The binder covered a mixed surface on KaiB, a circadian clock protein, here from a Deltaproteobacteria bacterium. The site took in a polar loop, a hydrophobic patch built from helix and loop residues, and the exposed edge of a β-strand. The starting design, an 82-residue minibinder, met it with three helices and a connecting loop.

KaiB sequence: MEGHANGKEGHLLRMRLFVAGNQPNSRLARETLERIWQEHLRDRCVLEVVDVLEDFRPALEEKVFVAPTLVIYEASSQIRLVGSLSEPSRLLNLLGIQGEAKRA

Starting binder: SEEEEIRKRKELFYQRLSSEKGVEEFAEVLDELTIFDEKEKKWLLDDLRDYKEKLKKKKKNPKKRRLYKKVEKLIKKVEELN

The predicted pose of the binder on its target:
């Protein structure tokens, strides 16, 4: 099966952002991640936002104990960033994105 | 409401750490590539230490005594993350 299956799943990085409603830290994480996604990840990432106050089952299944938490799914492992993403360079570095900060 | 959301988040946190299995699963997650925002690490440690003290007051219960020891180990593991 060529073409369609590889185009959507084989090239896209999968991420889930677990949040707790509109708490300030959850809101900051969502805002920061959305900005990074638009600037660097739009065609390379599938992002799902999960609100644990609406449905806690995904957080139980993924063993997420703190919100906000960003889970990045690698082929054989997961990377977890816990907190509001107040240091976005840590996420960019993990993804190998140096971007415009590197050019300066 | 924001206060109500904060309370619900804390209730979920303590519920999951109310069993030895839940604490063990948290510790296992920390062995996987887990990176903390510096402020969030501090807040987590404060919450865990507070929870540990609440468990300390209930050490007559053998389940709570075992849970206390596991939470103590979890705190040390979180402290070692940099």
């Amino acid at each position: 099966m060529e073409g369609h299956a590889n185009g959507k799943e084989g090239h896209l990085l999968r991420m889930r952002l677990f949040v707790a409603g509109n708490q300030p830290n959850s809101r900051l994480a969502r805002e920061t991640l959305e900005r990074i996604w638009q600037e660097h990840l739009r065609d390379r990432c599938v992002l799902e936002v999960v609100d644990v106050l609406e449905d806690f089952r995904p957080a139980l299944e993924e063993k997420v104990f703190v919100a906000p938490t960003l889970v990045i799914y690698e082929a054989s492992s997961q990377i977890r960033l816990v907190g509001s993403l107040s240091e976005p360079s840590r996420l960019l570095n993990l993804l190998g994105i140096q971007g415009e900060a590197k050019r300066a | 409401s924001e206060e109500e959301e904060i309370r619900k988040r804390k209730e979920l946190f303590y519920q999951r750490l109310s069993s030895e299995k839940g604490v063990e699963e948290f510790a296992e997650v920390l062995d996987e590539l887990t990176i903390f925002d510096e402020k969030e690490k501090k807040w987590l440690l404060d919450d865990l230490r507070d929870y540990k003290e609440k468990l300390k007051k209930k050490k007559k219960n053998p389940k709570k005594r075992r849970l206390y020891k596991k939470v103590e180990k979890l705190i040390k593991k979180v402290e070692e993350l940099n």

All structures and binding outcomes here were computed, and none was measured. Each variant was built on the incumbent, the best design up to that point, and compared with it. Substitutions were always in the binder.

## Variant 1: positions 5 and 35

E5->M came with I35->D. In helix 1, E5 had rested against KaiB's G21 and L53 and hydrogen-bonded to the backbone of N22 and Q23. In the binder's loop, I35 had paired its backbone with target R80 and V82 and touched L81.

This binder was predicted to bind far more weakly than the incumbent. It could not be placed reliably on KaiB, and with two separate regions altered, either substitution might have been responsible.

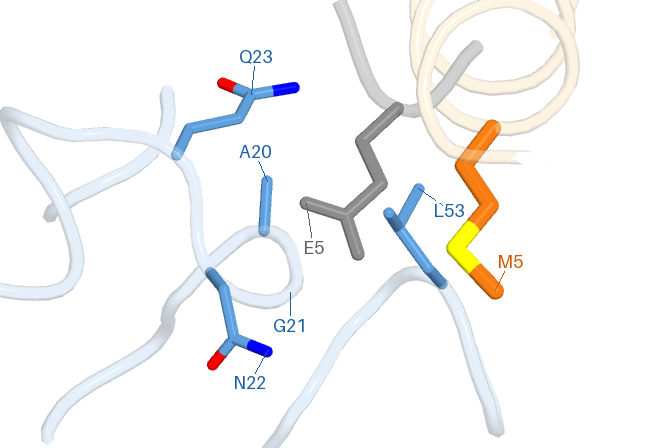
E5->M, with the old side chain in gray, the new one in orange, and target residues including G21, N22, Q23 and L53 in blue. Each close-up shows one of several predicted models, with close polar atoms joined by dashes; the discussion ignores those that don't recur across predictions.

## Variant 2: positions 2, 16 and 40

This variant combined E2->R, R16->G and E40->I. E2 had touched target P24. R16 had hydrogen-bonded to the backbone of KaiB's A59 and V64 while lying across L60 and F65. In helix 3, E40 had met target V66, V82 and G83.

The computed verdict was greatly reduced binding, with no dependable model of the complex. Glycine removes a side chain and tends to loosen a helix, which may have contributed.

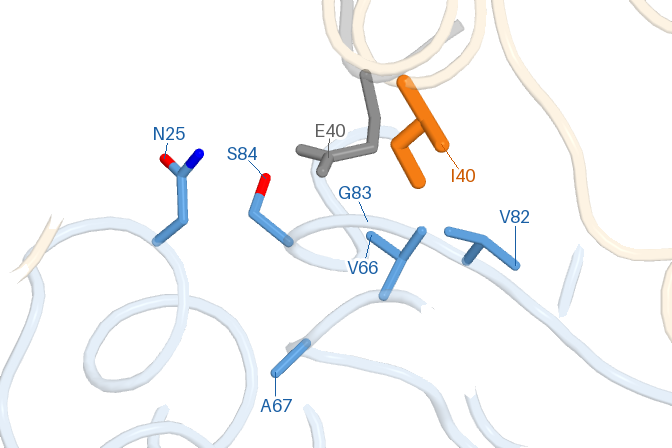
E40->I near target V66, V82 and G83, with the variant laid onto the earlier design's pose.

## Variant 3: positions 13, 16 and 40

F13->M, R16->F and E40->V were tried together. F13 had only grazed target F65, while R16 had reached the hydrophobic patch and E40 the end of KaiB's strand.

Computationally, this binder compared unfavorably with the incumbent, and its placement was uncertain. Phenylalanine is more rigid than arginine and valine is a poor helix former, but neither effect was tested separately.

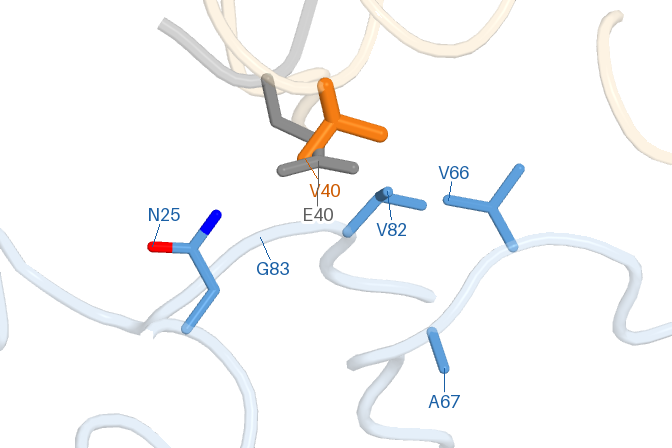
E40->V beside target N25, V66, A67, V82 and G83.

## Variant 4: position 35

I35->D was made alone, replacing the isoleucine that lay along KaiB's strand against L81.

Predicted binding was far weaker, and no reliable arrangement emerged. Aspartate can form the same backbone hydrogen bonds as isoleucine, so the likely cost in this design was putting a charge where a hydrophobic side chain had been sheltered.

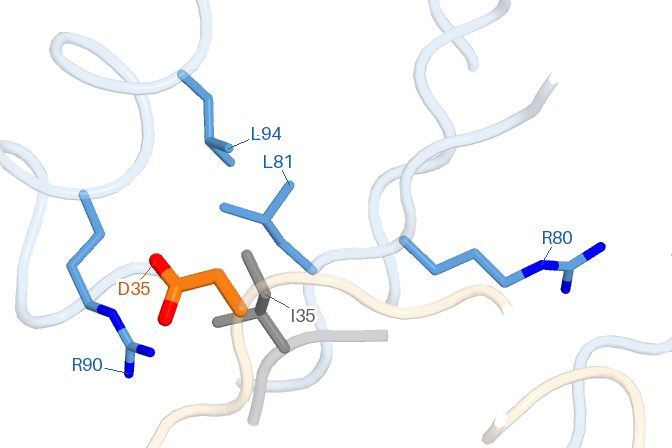
I35->D near target R80, L81, R90 and L94, with the variant superimposed on the earlier design's pose.

## Variant 5: positions 5, 33 and 49

E5->F was joined by L33->I and R49->E. E5 had held KaiB's polar loop, and L33 had touched target I79 and paired with the backbone of R80. R49, in helix 3, had no lasting contact with KaiB.

The modelled verdict was essentially unchanged binding, so the incumbent stayed. F5 lay against target A20, Q23 and L53, perhaps making up for lost hydrogen bonds with its broad ring. I33 met target V82, and binder E32 took up the pairing with target R80. E49 stayed out of the interface.

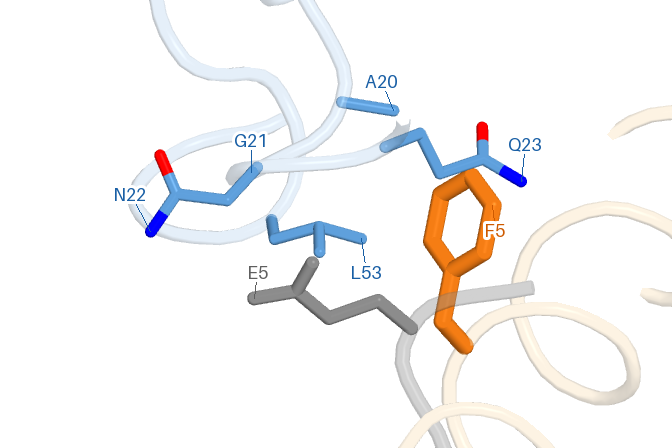
E5->F among target A20, G21, N22, Q23 and L53.

## Variant 6: positions 9 and 36

R9->Y was paired with F36->L. In helix 1, R9 had touched target A20 and hydrogen-bonded to Q23. In the loop, F36 had covered target V82 and used its backbone to bond with R90.

In the calculations, this binder bound more favorably than the incumbent, and both substitutions were carried forward. Y9 kept target A20 and reached A67, hydrogen-bonding to its backbone. L36 kept target V82 but lost the R90 bond. Tyrosine's ring and hydroxyl seemed well suited to small nonpolar residues with accessible backbone, though the gain belonged to the pair.

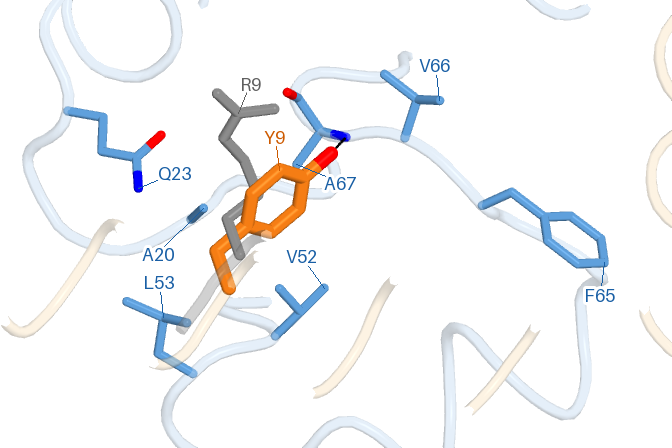
R9->Y with target residues including A20, Q23, L53 and A67.

## Variant 7: positions 2 and 8

E2->Y and K8->Y both altered the start of helix 1. E2 had made only faint contact with target P24, whereas K8 had leaned on target L53 and hydrogen-bonded to its backbone.

The variant was expected to bind far more weakly than the incumbent, and its position on KaiB was unresolved. A stiff ring may have been unable to follow lysine's path to that backbone, although Y2 could also have mattered.

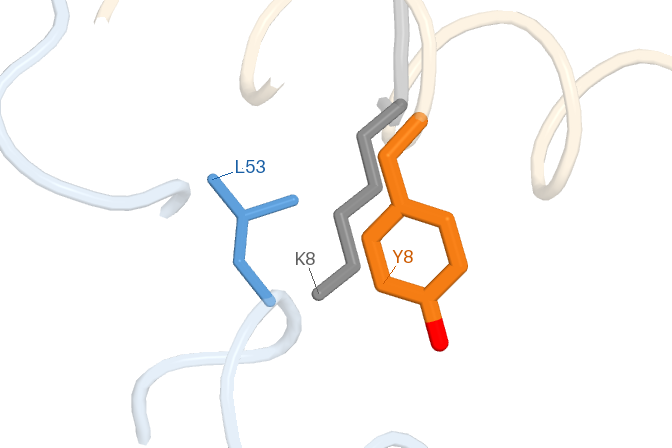
K8->Y next to target L53.

## Variant 8: position 5

E5->M was tested by itself. In this incumbent, E5 had touched target G21 and L53 and hydrogen-bonded to the backbone of N22.

The predicted verdict was sharply reduced binding, without a trustworthy complex to inspect. Methionine cannot reproduce a carboxylate's hold on backbone amides, and it presumably also lacked the flat surface that may have compensated in the phenylalanine variant.

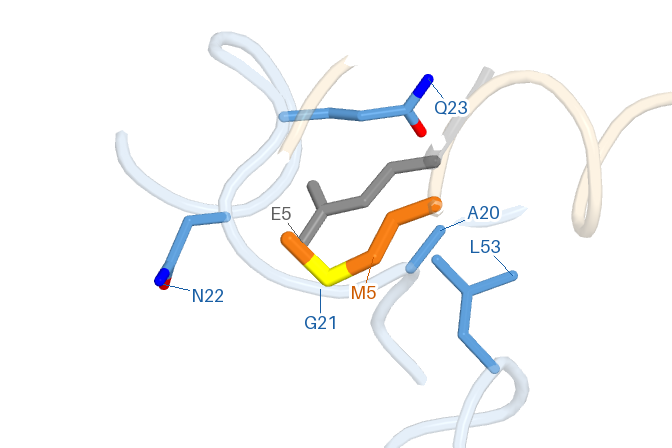
E5->M beside target A20, G21, N22, Q23 and L53.

## Variant 9: positions 12 and 40

L12->F came with E40->T. In helix 1, L12 had touched target F56. E40 had hydrogen-bonded to target N25 and rested against V66, V82 and G83.

Computationally, the binder carrying this pair bound better and became the incumbent. F12 spread across target V52, F56 and A59, while the shorter T40 retained just target V82 and G83. Fuller coverage of the hydrophobic patch was one plausible benefit, and removing a charge from beside KaiB's valines was another.

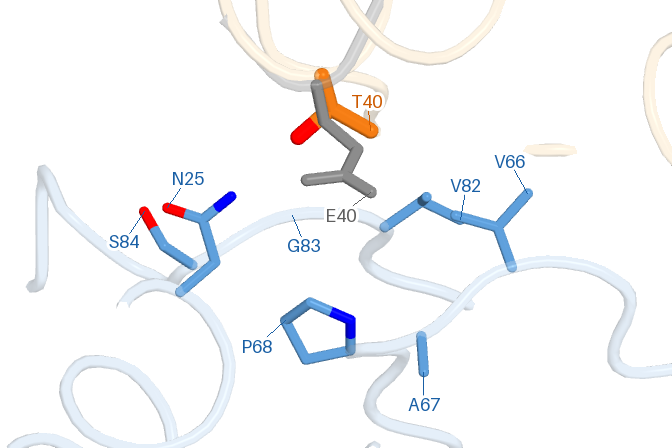
E40->T with target residues including N25, V66, V82 and G83.

## Variant 10: positions 6 and 26

I6->T was combined with F26->M. I6 had brushed target Q23, and F26, in helix 2, had sat against target F65 and V66.

This binder was predicted to bind about as strongly as the incumbent and was not kept. T6 gained a hydrogen bond to target Q23, but M26 reached only target F65, and binder W43 lost touch with target N25. The gains and losses may have cancelled.

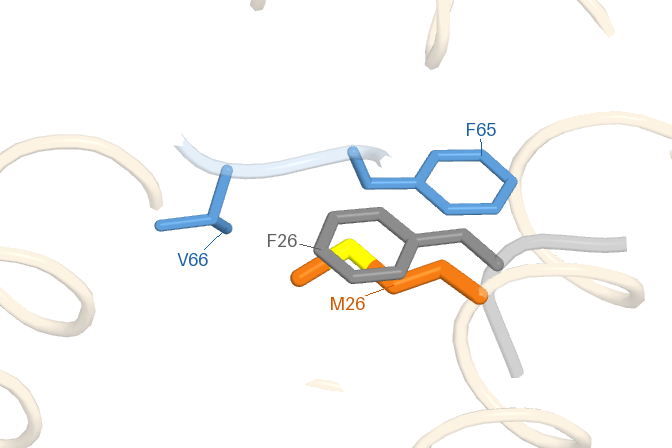
F26->M beside target F65 and V66.

## Variant 11: positions 12, 13 and 29

F12->L, F13->L and V29->L placed leucines around the hydrophobic patch. F12 had covered target V52, F56 and A59, F13 had skimmed target F65, and V29 had touched target K63 and F65.

The computed verdict was much poorer binding, with no credible placement. Losing the aromatic rings may have thinned both the interface and the binder's own core, though the substitutions were not separated.

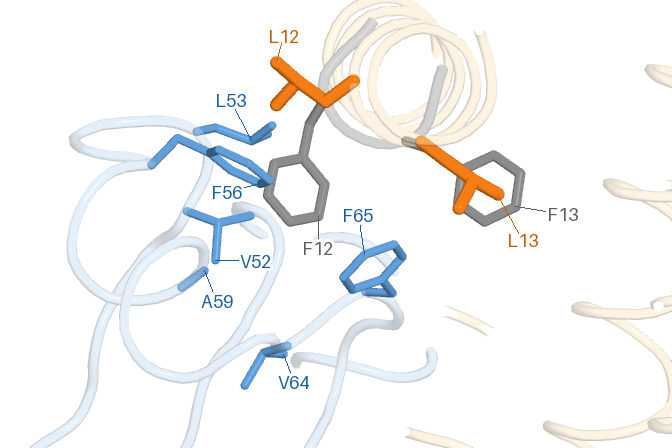
F12->L and F13->L near target V52, F56, A59 and F65.

## Variant 12: positions 26 and 34

F26->L was paired with T34->E. F26 had contacted target F65 and V66. In the loop, T34 had nestled against target I79 and L94 and paired with the backbone of R80.

As modelled, this binder bound far less favorably than the incumbent and found no clear position. Glutamate may have been too long and charged for those nonpolar neighbors, and leucine may have filled the ring's space poorly.

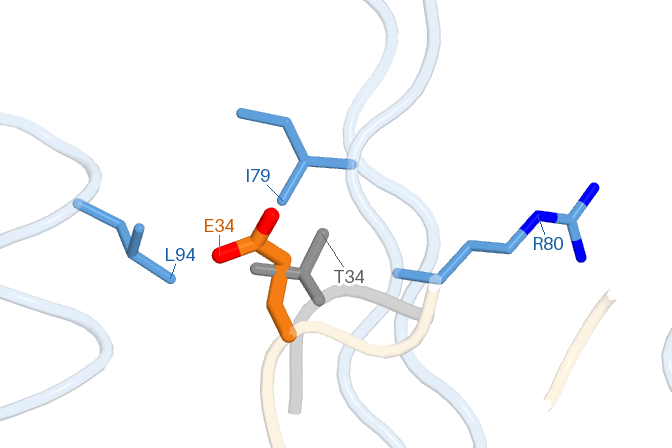
T34->E beside target I79, R80 and L94.

## Variant 13: positions 16 and 26

R16->L and F26->L changed two neighbors of target F65. R16 had also touched target L60 and hydrogen-bonded to the backbone of V64, while F26 had also reached target V66.

The prediction was far weaker binding, and the new contacts could not be read reliably. F26->L was shared with the previous variant, making it a suspect, but leucine might also have been too short at position 16.

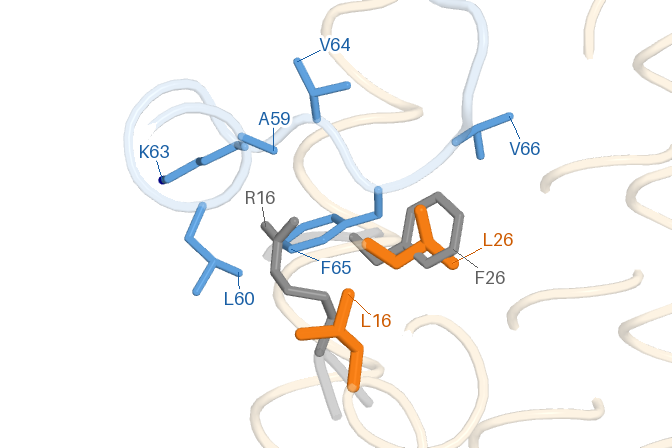
R16->L and F26->L with target residues including L60, V64, F65 and V66.

## Variant 14: position 16

R16->M was the only substitution. The arginine had stretched across target L60 and F65 and bonded to the backbone of V64.

The predicted verdict was improved binding, and M16 was carried forward. It kept target L60 and F65 without the hydrogen bond. Elsewhere, binder L17 gained contact with target F65, and binder E5 bonded to the backbone of target Q23. Arginine's useful feature had probably been its long, unbranched stem, which methionine supplied without bringing a charge to the hydrophobic patch.

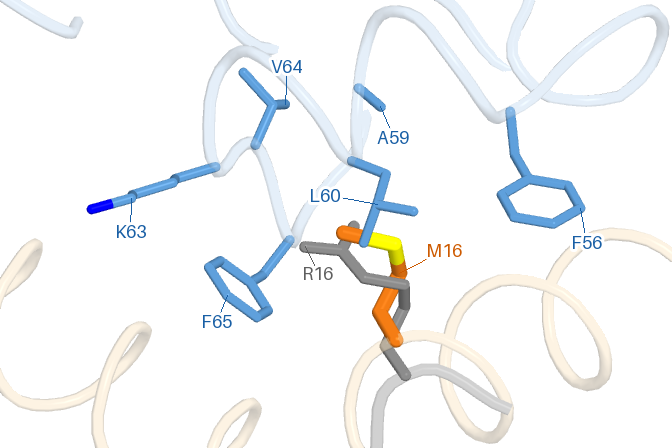
R16->M near target A59, L60, V64 and F65.

## Variant 15: positions 5, 9 and 22

E5->L, Y9->W and G22->D came together. E5 had bonded to KaiB's N22 and Q23, Y9 had touched target A20 and bonded to A67, and G22, in helix 2, had lain at the fringe of target F65.

Computationally, this binder fared far worse than the incumbent, and its docking was unclear. Leucine lacks the carboxylate and tryptophan the hydroxyl that had engaged KaiB's backbone, and aspartate put a charge near a ring. Any of these could have contributed.

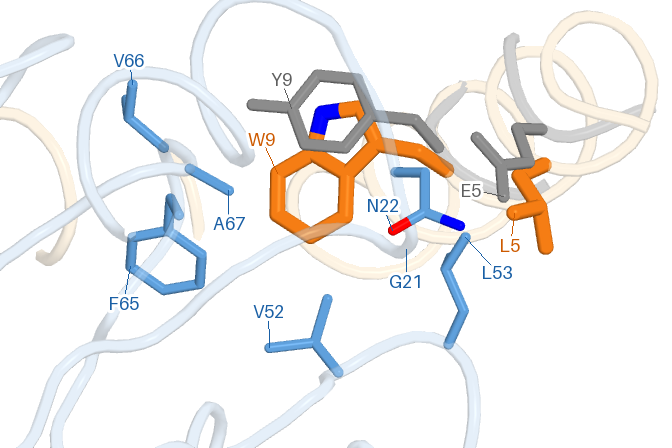
Y9->W and E5->L with target residues including G21, N22, L53 and A67.

## Variant 16: positions 25 and 35

E25->T accompanied I35->D. In helix 2, E25 had touched target K63 and F65. I35 had paired with KaiB's strand and contacted L81 and R90.

This binder was predicted to bind more weakly than the incumbent. T25 kept the same partners, and D35 kept the isoleucine's contacts while adding a salt bridge to target R90. Binder V29, however, lost target K63 and R80, and the loop's contacts shifted. These mixed changes did not clearly explain the decline.

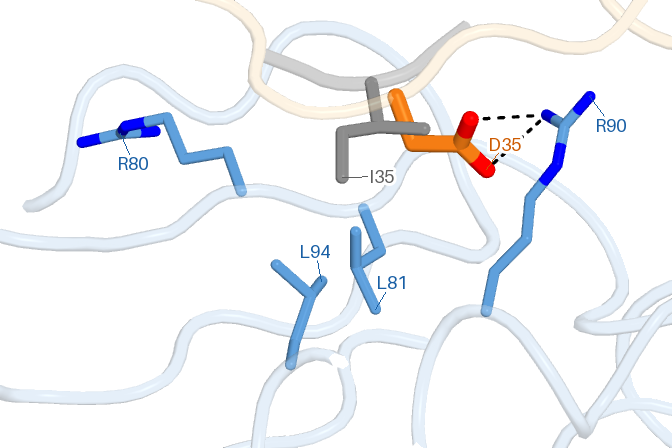
I35->D beside target R80, L81, R90 and L94.

## Variant 17: positions 35, 36 and 44

I35->D was combined with L36->F and L44->A. I35 had lain along the strand against target L81 and R90, L36 had touched target V82, and L44, in helix 3, had scarcely reached target V66.

The computed verdict was improved binding, and all three substitutions entered the incumbent. D35 preserved the backbone pairing and formed a salt bridge with target R90. The restored F36 covered target V82, A44 remained marginal, and binder Y9 gained target L53. Since the salt bridge had also appeared in the previous variant, aspartate's value probably depended on the residues around it.

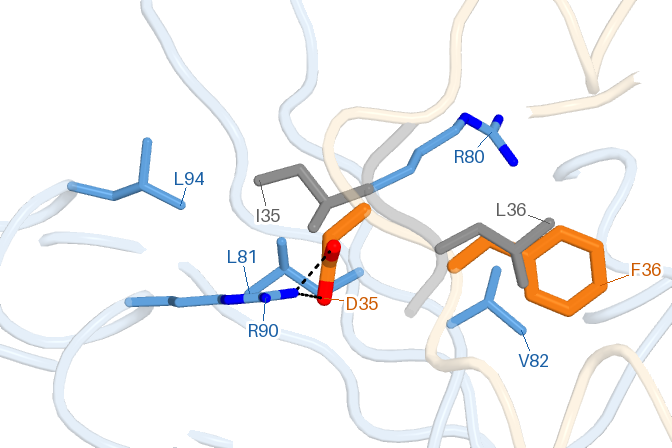
I35->D and L36->F along target R80, L81, V82, R90 and L94.

## Variant 18: positions 6, 12 and 34

This variant carried I6->H, F12->M and T34->D. I6 had grazed target Q23, and F12 had spanned target V52, F56, A59 and F65. T34 had touched target I79, L81 and L94 while bonding to the backbone of R80.

In the calculations, it bound less favorably than the incumbent. H6 stayed peripheral, and M12 reached only target V52 and F56. D34 kept the hydrogen bonds but lost target L81 and L94. Thinner hydrophobic contact at both sites was a likely cause.

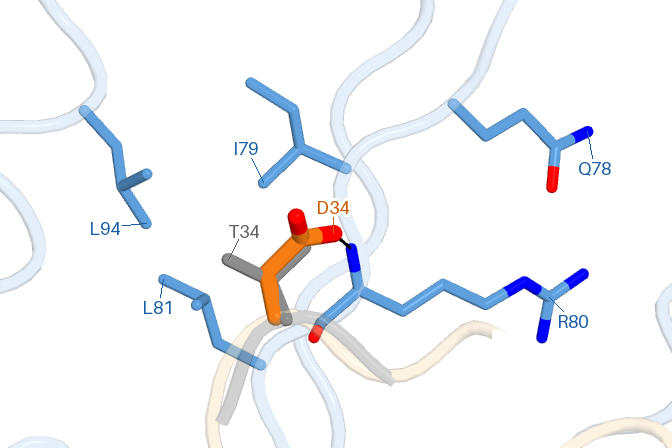
T34->D near target I79, R80, L81 and L94.

## Variant 19: position 25

E25->P replaced a helix 2 residue that had rested against target F65.

Binding was predicted to be far weaker, with no convincing arrangement of the two proteins. Proline lacks the amide hydrogen used in helical bonding, so it may have distorted the helix that presented binder F26 and V29 to KaiB.

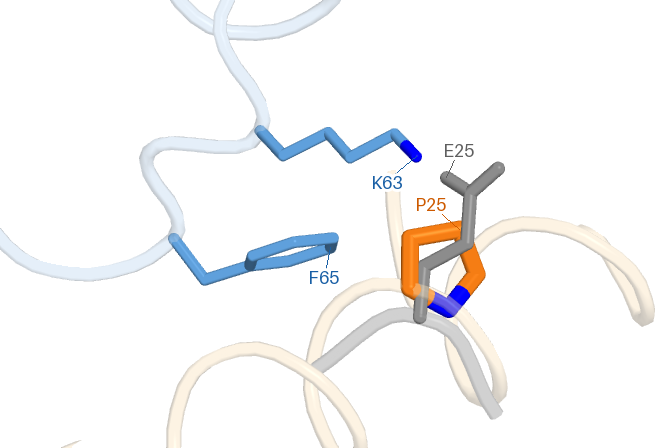
E25->P near target K63 and F65, with the variant overlaid on the earlier design's pose.

## The resulting design

The best design was variant 17, which had a confidently modelled interface and was predicted to bind far better than the start. It carried R9->Y, L12->F, R16->M, I35->D, E40->T and L44->A, with position 36 back at its original phenylalanine.

Final binder: SEEEEIRKYKEFFYQMLSSEKGVEEFAEVLDELTDFDEKTKKWALDDLRDYKEKLKKKKKNPKKRRLYKKVEKLIKKVEELN

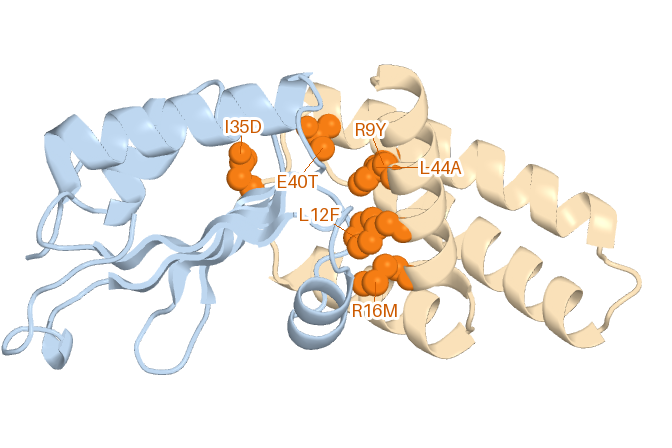
The whole final complex, with KaiB in pale blue, the binder in pale orange, and side chains that differ from the start as orange spheres.

## What KaiB wanted from a binder

Along helix 1, the predictions favored side chains that hydrogen-bonded to KaiB's loop backbones: glutamate at position 5 for target N22 and Q23, and tyrosine at 9 for target A67. Over the hydrophobic patch around target F56, L60 and F65, they favored an aromatic ring at 12 and a flexible, uncharged methionine at 16. An intact helix 2 completed that cover with phenylalanine at 26, where methionine was tolerated in one pairing.

At KaiB's strand, the favored loop paired its backbone with target R80 and V82 through positions 34, 35 and 37, with threonine at 34, a hydrophobic residue at 36 and a compact threonine nearby at 40. Aspartate at 35 could reach target R90, but it was favored only alongside F36 and A44.

The clearest things to avoid, by prediction, were methionine at 5, proline at 25 and aspartate at 35 without supporting changes. Leucine at 26, acidic residues at 34 and removal of the ring at 12 also accompanied weaker predicted binding, though only in combination with other substitutions.